Scientist: The target is a DUF4440 domain-containing protein from Acidobacteriota: MAATCPTNQSKEENTLVQAEQTWAKALEKHDSDVVSCLMAEEFQDTDSNGELHDRTQALAHIPQRPAYSNRLENVRARVYGDFAFVRGLNKVVDSSGKLLAQVRFTDMFVYRDGRWQAVAGQETLVTKKAP

The starting minibinder is: MRELLDLPTEEIRRRLKEAAEANGEEFDDDKVFEFLRSLYEEAKRRGDEEEAEEIRLIILRLILKFSR

This is the structural model for those sequences.
């Protein structure tokens, strides 16, 4: 077993908001073990290019990720028993702090095995003029 | 650069990797982004706005691939 995943997580909305922050930080650190705990086996994400990635593909991208930071804003969760969705804005910045892209996301989670696990993600590019 | 924009994003990345390696450079995704940014800046300095926009779109495609 590579990593021990969280268990006994609360079902409060803030727990999901923190899950998104944890996810963003783990991507920046290339921490595949942390991200693997956030993704259900059936996880699929549609990125802003319109391309679908399953869990295996998403995890494989993590070691290859360039040195970008995900700065999340306005992250809001709604919880419906064992289901939740989370919306937010991801400001992607480079190491000098230059804004590279803004991406709105909607992520669907299920509560399973004592933790929130993402089952689907949809990303939409916010279109603005390039600097 | 225009011809790259019609390709799936992973194929764009693969071709850029091959071009870097053919130039004797070790492939590294951060270095590919640095190279593309330098090409963008050069196009802007030349006033070649069409080339600059094509490069910008390629950079954006790659950024968006790695958002997750």
């Amino acid at each position: 077993m590579a990593a021990t995943c969280p268990t006994n997580q609360s079902k409060e909305e803030n727990t999901l908001v923190q899950a998104e922050q944890t996810w963003a930080k783990a991507l920046e650190k290339h921490d595949s073990d942390v991200v693997s705990c956030l993704m259900a086996e059936e996880f699929q994400d549609t990125d802003s290019n319109g391309e679908l990635h399953d869990r295996t593909q998403a995890l494989a991208h993590i070691p290859q990720r360039p040195a970008y930071s995900n700065r999340l804003e306005n992250v809001r969760a709604r919880v419906y028993g064992d289901f939740a969705f989370v919306r937010g804005l991801n400001k992607v910045v480079d190491s000098s702090g230059k804004l590279l892209a803004q991406v709105r996301f909607t992520d669907m989670f299920v509560y399973r095995d004592g933790r929130w696990q993402a089952v689907a993600g949809q990303e939409t590019l916010v279109t603005k003029k390039a600097p | 650069m225009r011809e790259l924009l019609d390709l799936p994003t992973e194929e764009i990345r693969r071709r850029l990797k091959e071009a870097a390696e053919a130039n004797g450079e070790e492939f590294d995704d951060d270095k590919v982004f640095e190279f593309l940014r330098s090409l963008y800046e050069e196009a802007k300095r030349r006033g070649d706005e069409e080339e600059a926009e094509e490069i910008r779109l390629i950079i954006l495609r790659l950024i968006l691939k790695f958002s997750r």

Colleague: All structures and outcomes here are computed predictions, untested by experiment.

Scientist: The first round changes the binder with Y40F in helix 2 and F66L in helix 3. What happens?

Colleague: The predicted effect is negative, so neither change is kept. Binder Tyr40 has no lasting target contact, whereas Phe66 lies against the target's His61, Gln64, Arg65 and Pro66. The variant cannot be placed reliably, so we can only infer that leucine covers this patch less well than a ring.

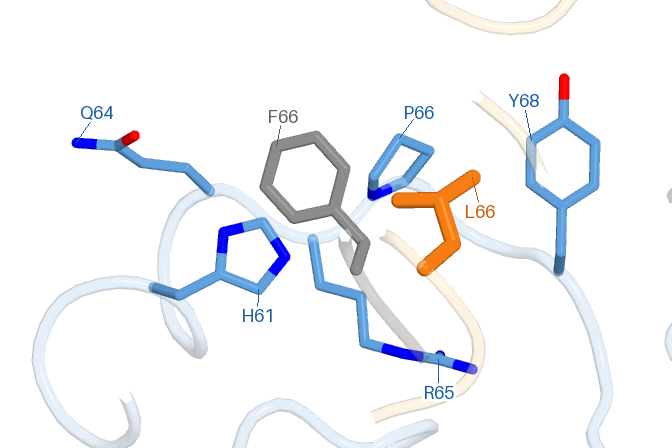
F66L beside target His61, Gln64, Arg65 and Pro66, with the old side chain gray, the new one orange and target residues blue. Dashes in these pictures mark polar contacts in a single prediction; some don't hold up in repeat predictions, and the text doesn't count them.

Scientist: What about F66N with R68W, at the binder's tip?

Colleague: This is expected to be a weaker binder, and the start stays. It gives up the Phe66 ring and Arg68, which rests on target Trp23 and forms salt bridges with Asp45, Asp107 and Glu123. No dependable pose emerges, and either loss could be responsible.

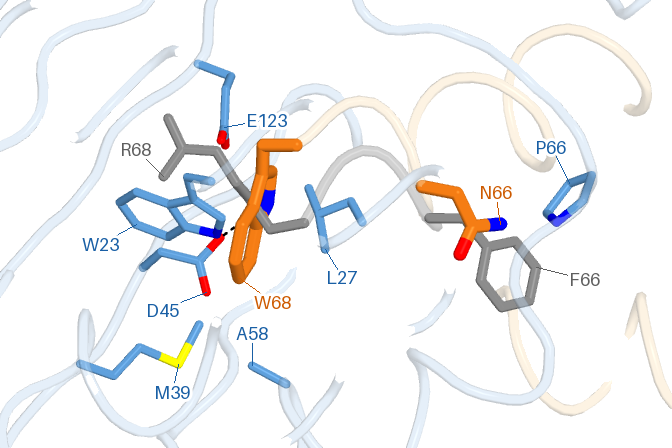
R68W and F66N with target Trp23, Asp45, Pro66 and Glu123.

Scientist: And K65Y alone, in helix 3?

Colleague: It is predicted to stabilize the complex greatly, giving a new best design so far. Like the lysine, Tyr65 touches and hydrogen-bonds to target His61, but it also reaches His53. A broad ring with a polar tip probably suits these histidines better than a flexible, charged chain.

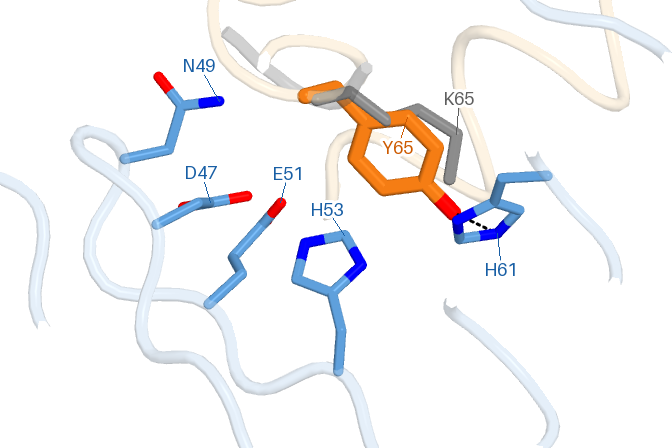
K65Y near target His53 and His61.

Scientist: With Tyr65 in place, what does R68S do?

Colleague: It is predicted to destabilize the complex and is dropped. Serine hydrogen-bonds to target Asp45, but loses arginine's salt bridges to Asp45 and Asp107 and its contact with Trp23. This acidic site appears to favor length and positive charge.

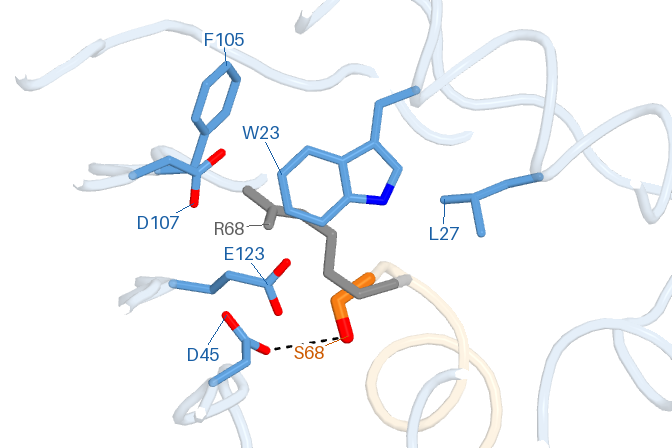
R68S with target Trp23, Asp45 and Asp107.

Scientist: Next come P8Q in a loop, K17L in helix 1, and L64Y and S67T in helix 3.

Colleague: Together they have a negative predicted effect. Binder Tyr64 keeps leucine's contacts with target Ser48, Asn49 and Leu125 and adds Ala101, while Thr67 preserves the hydrogen bonds to target Asn70 and Glu123. Binder positions 8 and 17 have little or no contact either way. The contacts don't explain the decline.

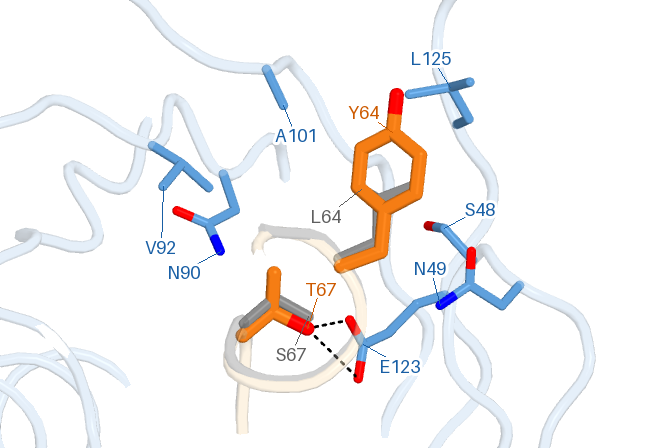
L64Y and S67T among target Ser48, Asn49, Ala101, Glu123 and Leu125.

Scientist: How does R61A, in helix 3, fare?

Colleague: Predicted stability is essentially unchanged, and Arg61 stays. Alanine loses the salt bridge to target Glu51 but retains the backbone hydrogen bond to Asn49, which needs no particular side chain. That salt bridge seems dispensable here.

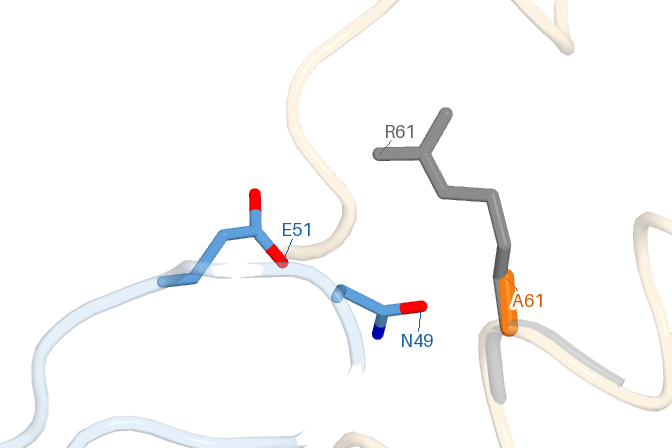
R61A beside target Asn49 and Glu51.

Scientist: Suppose we combine D30H, in the loop before helix 2, with F33L, L64I and R68K.

Colleague: A much weaker binder is expected. His30 loses aspartate's hold on target Pro66 and Ala67, and Leu33 only grazes target Tyr68, where phenylalanine lies against both Pro66 and Tyr68. Ile64 keeps leucine's contacts, and Lys68 still forms salt bridges but leaves target Trp23. The losses are too scattered to blame one change.

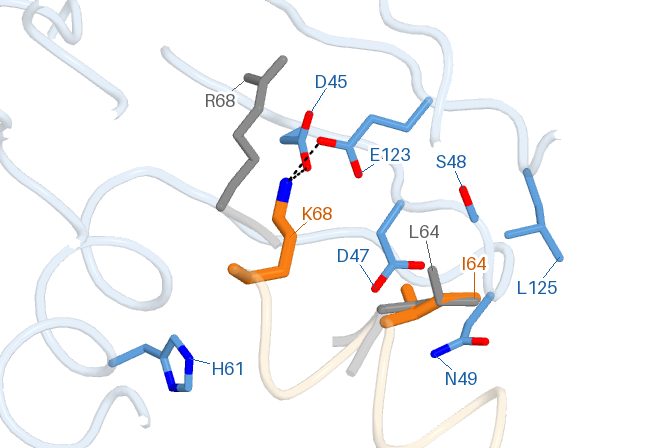
R68K and L64I with target Asp45, Asp47, Glu123 and Leu125.

Scientist: What about the loop change E26P together with L64F?

Colleague: The pair is predicted to stabilize the complex, and both join Tyr65 in the best design so far. Phe64 keeps the contacts with target Ser48, Asn49 and Leu125 and extends to Ala101 and Val103. Fuller coverage of this nonpolar patch is a plausible cause, though Pro26, which has no steady target contact, might help by stiffening its loop.

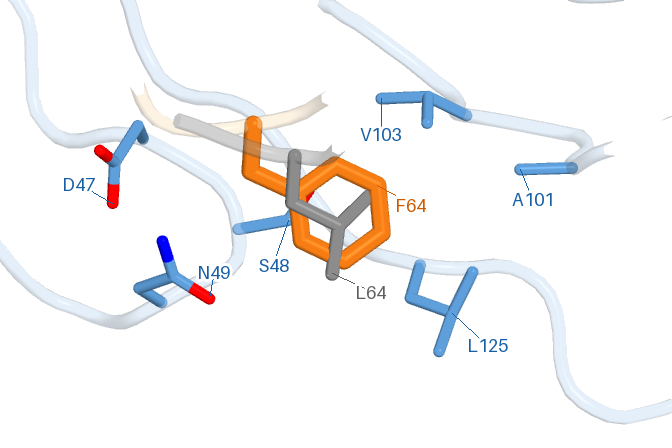
L64F with target Ser48, Asn49, Ala101, Val103 and Leu125.

Scientist: From there, what do L62V and F64Y do in helix 3?

Colleague: Their predicted effect is strongly negative, with no trustworthy pose. Binder Leu62 only brushes target Tyr68, though valine there could weaken the helix. Tyr64 would bring a hydroxyl toward the target's nonpolar Val103 and Leu125, which may be costly, but neither round with Tyr64 isolates it.

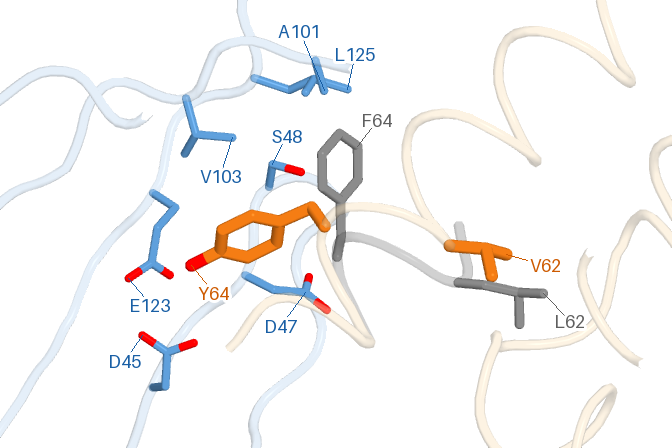
F64Y and L62V with target Ala101, Val103 and Leu125.

Scientist: And P8A, D29Y, Y40K and R61H together?

Colleague: They are predicted to destabilize the complex considerably. Ala8 loses a faint touch on target Glu51, and Tyr29 adds contact with target Pro66. His61 loses the Glu51 salt bridge, though R61A suggests that matters little. Lys40 puts a positive charge near target Lys98, so repulsion may contribute, as may hydrogen bonds lost by binder Thr9.

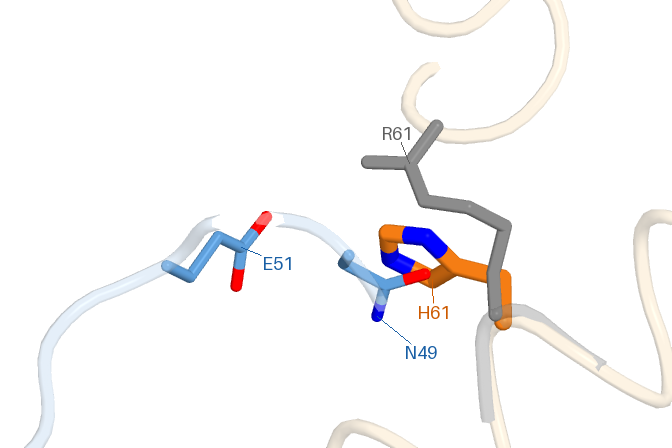
R61H beside target Asn49 and Glu51.

Scientist: How about L60A with F64K, both in helix 3?

Colleague: That design is expected to be a far weaker binder, and its placement is uncertain. Binder Leu60 only skims the target, whereas Phe64 covers target Ala101, Val103 and Leu125. Burying lysine's charge there would probably be costly, although trimming Leu60 could also matter.

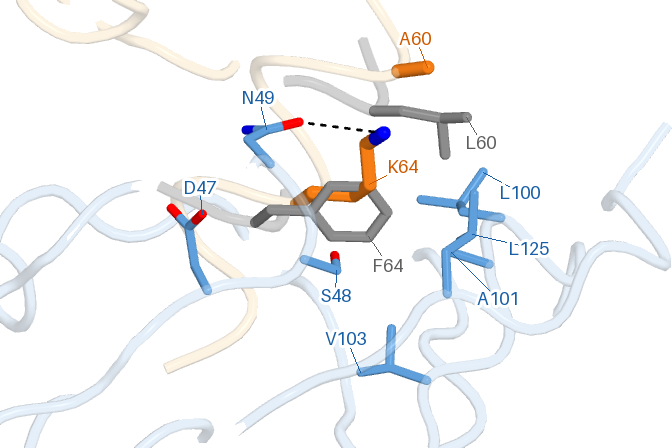
F64K and L60A with target Leu100, Ala101, Val103 and Leu125.

Scientist: The next round has T9V in helix 1, D30S, R37L in helix 2, and S67Q.

Colleague: The predicted effect is large and negative. Val9 loses threonine's hydrogen bonds to target Asn49 and Glu51, Ser30 bonds backbone to backbone with target Ala67, and Gln67 trades target Glu123 for Asn70. Leu37 touches target Asp94 and Leu100 but cannot form arginine's salt bridge to Asp94. This round alone cannot separate those effects.

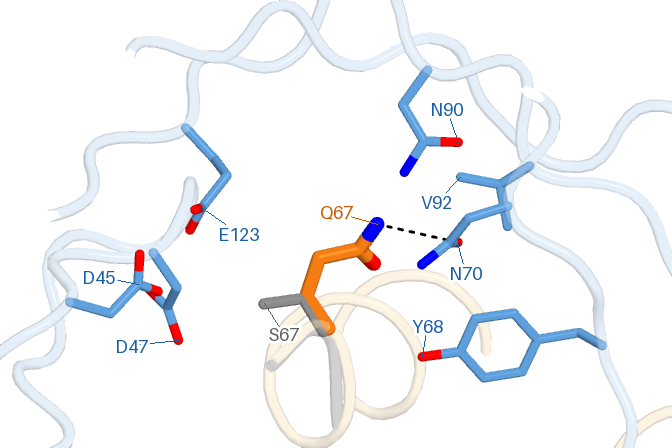
S67Q with target Tyr68, Asn70 and Glu123.

Scientist: What follows from D30W, L60R, F64N and Y65N?

Colleague: These are predicted to destabilize the complex severely, and the binder sits differently. Trp30 now lies by target Leu99 and Leu100, Arg60 pairs with target Glu51, and Asn64 and Asn65 shift to target His61 and Pro66, respectively. Removing the neighboring rings may release the original arrangement, or the new side chains may favor another.

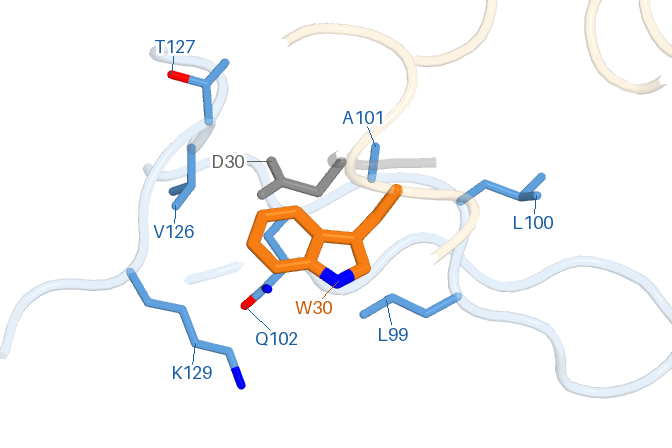
D30W near target Leu99, Leu100, Val126, Thr127 and Lys129, with the old binder overlaid on the new pose.

Scientist: And D29Y, F33W, E41W and F66D?

Colleague: We would expect a much weaker binder, with no reliable pose to inspect. In the best design so far, Phe33 and Phe66 both meet target Pro66, Asp29 touches target Gln64, and Glu41 forms a salt bridge with target Lys98. Aspartate is an unlikely substitute for the Phe66 ring, but the bulky tryptophans could also interfere.

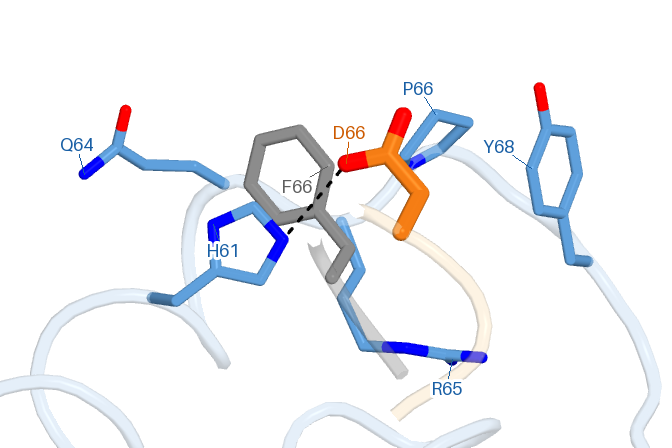
F66D with target His61, Gln64, Arg65 and Pro66.

Scientist: What about R13K in helix 1 with R37I?

Colleague: The predicted effect is sharply negative. Lys13 preserves the hydrogen bond to target Gln64, whereas Ile37 loses the salt bridge to target Asp94 and hardly reaches it. That points toward binder Arg37, although contacts also slip elsewhere, including Arg68's salt bridge to target Asp45.

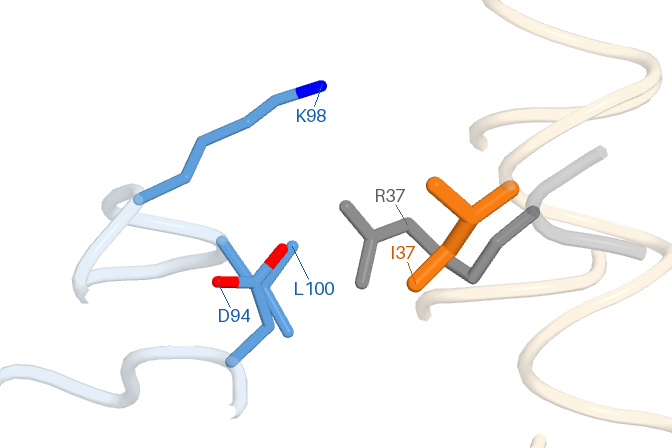
R37I near target Asp94, Lys98 and Leu100.

Scientist: How do I12R, F33L, R37L and F64A fare?

Colleague: This set is predicted to destabilize the complex greatly. Ala64 touches only target Asp47, leaving the nonpolar patch. Leu33 loses target Tyr68 and Leu100, and Leu37 loses the Asp94 salt bridge, while binder position 12 stays out of contact. Several losses probably add up.

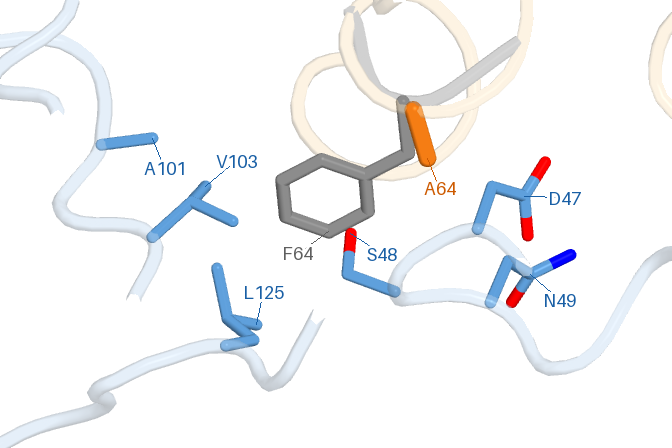
F64A with target Asp47, Ala101, Val103 and Leu125.

Scientist: And I63V by itself, in helix 3?

Colleague: The predicted effect is about neutral, so it is not adopted. Valine keeps the packing and backbone hydrogen bond with target Tyr68 but loses Val92 and Leu100. Binder Leu60 picks up contact with Leu100, which may compensate.

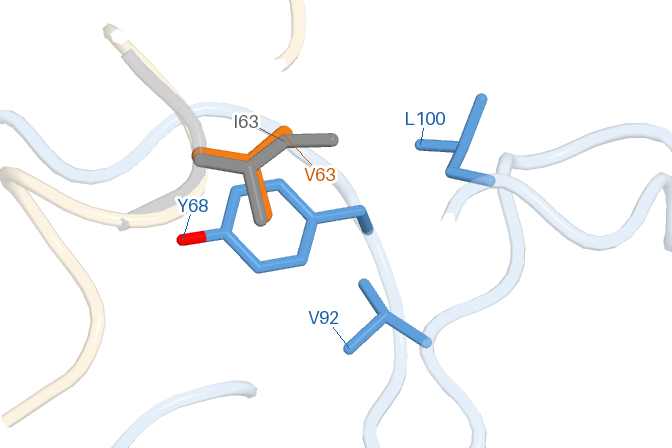
I63V beside target Tyr68, Val92 and Leu100.

Scientist: What if I63V comes with T9V, D30S and S67Q?

Colleague: This is expected to be a stronger binder and becomes the best design so far. Val9 gives up threonine's hydrogen bonds, while Val63 keeps isoleucine's contacts. Ser30 bonds through its backbone to target Ala67, and Gln67 swaps target Glu123 for backbone bonds to Tyr68 and Asn70. Binder Arg13 and Val32 also settle against target Pro66. No single change earns the credit, but the earlier set with R37L in place of I63V fares far worse, which strengthens the case for Arg37.

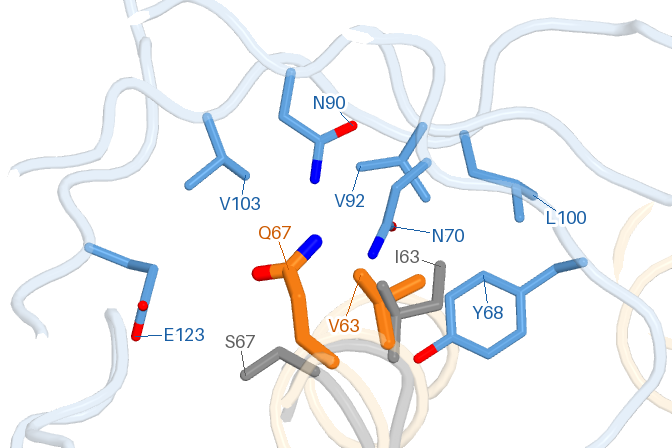
S67Q and I63V with target Tyr68, Asn70, Val92 and Leu100.

Scientist: On that design, what do the loop change K31E and R61A do?

Colleague: They are predicted to destabilize the complex heavily, leaving no convincing pose. Binder Arg61 now only grazes target Asn49, and R61A is neutral in an earlier design, so suspicion falls on K31E. Lys31 rests on target Ser95, and a glutamate there might be repelled by the adjacent Asp94.

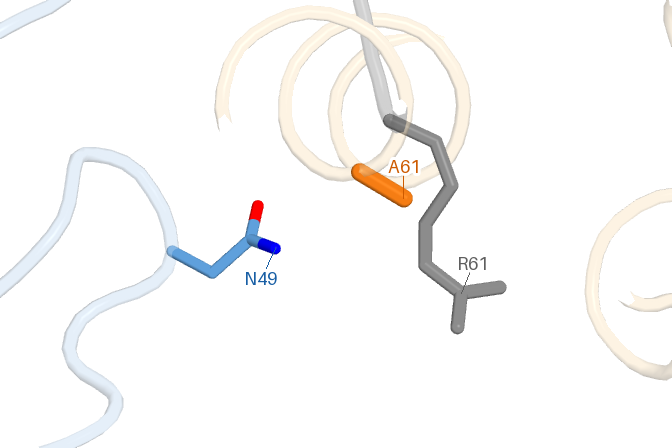
R61A beside target Asn49.

Scientist: Which design is best overall?

Colleague: The one carrying T9V, E26P, D30S, I63V, L64F, K65Y and S67Q, expected to be a far stronger binder than the start: MRELLDLPVEEIRRRLKEAAEANGEPFDDSKVFEFLRSLYEEAKRRGDEEEAEEIRLIILRLVFYFQR

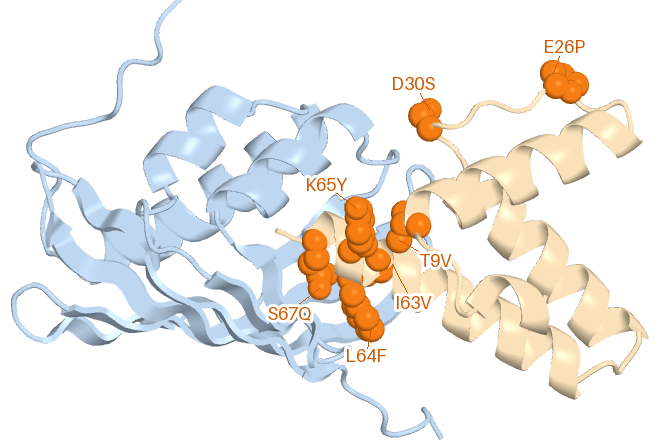
The final complex, with the target pale blue, the binder pale orange and side chains that differ from the start as orange spheres.

Scientist: So what does this target want from a binder?

Colleague: The predictions favor a run of aromatic residues on binder helix 3: Phe64 by target Ser48, Asn49 and Leu125, Tyr65 on target His61, and Phe66 along target Gln64 to Pro66. Beyond them, Arg68 suits the target's Trp23 and the acidic site of Glu20, Asp107 and Glu123. Single changes support Tyr65 and Arg68, while the case for the phenylalanines rests on combinations.

Combined changes also favor, on binder helix 2, Phe33 against target Pro66, Tyr68 and Leu100, and Arg37 paired with target Asp94. Binder position 63 accepts isoleucine or valine, and positions 30 and 67 end up bonding through their backbones.

The predictions argue against shrinking those rings, putting polar groups at binder positions 64 or 66, or replacing Arg37 or Arg68. More tentatively, they discourage adding positive charge near target Lys98 or negative charge near target Asp94.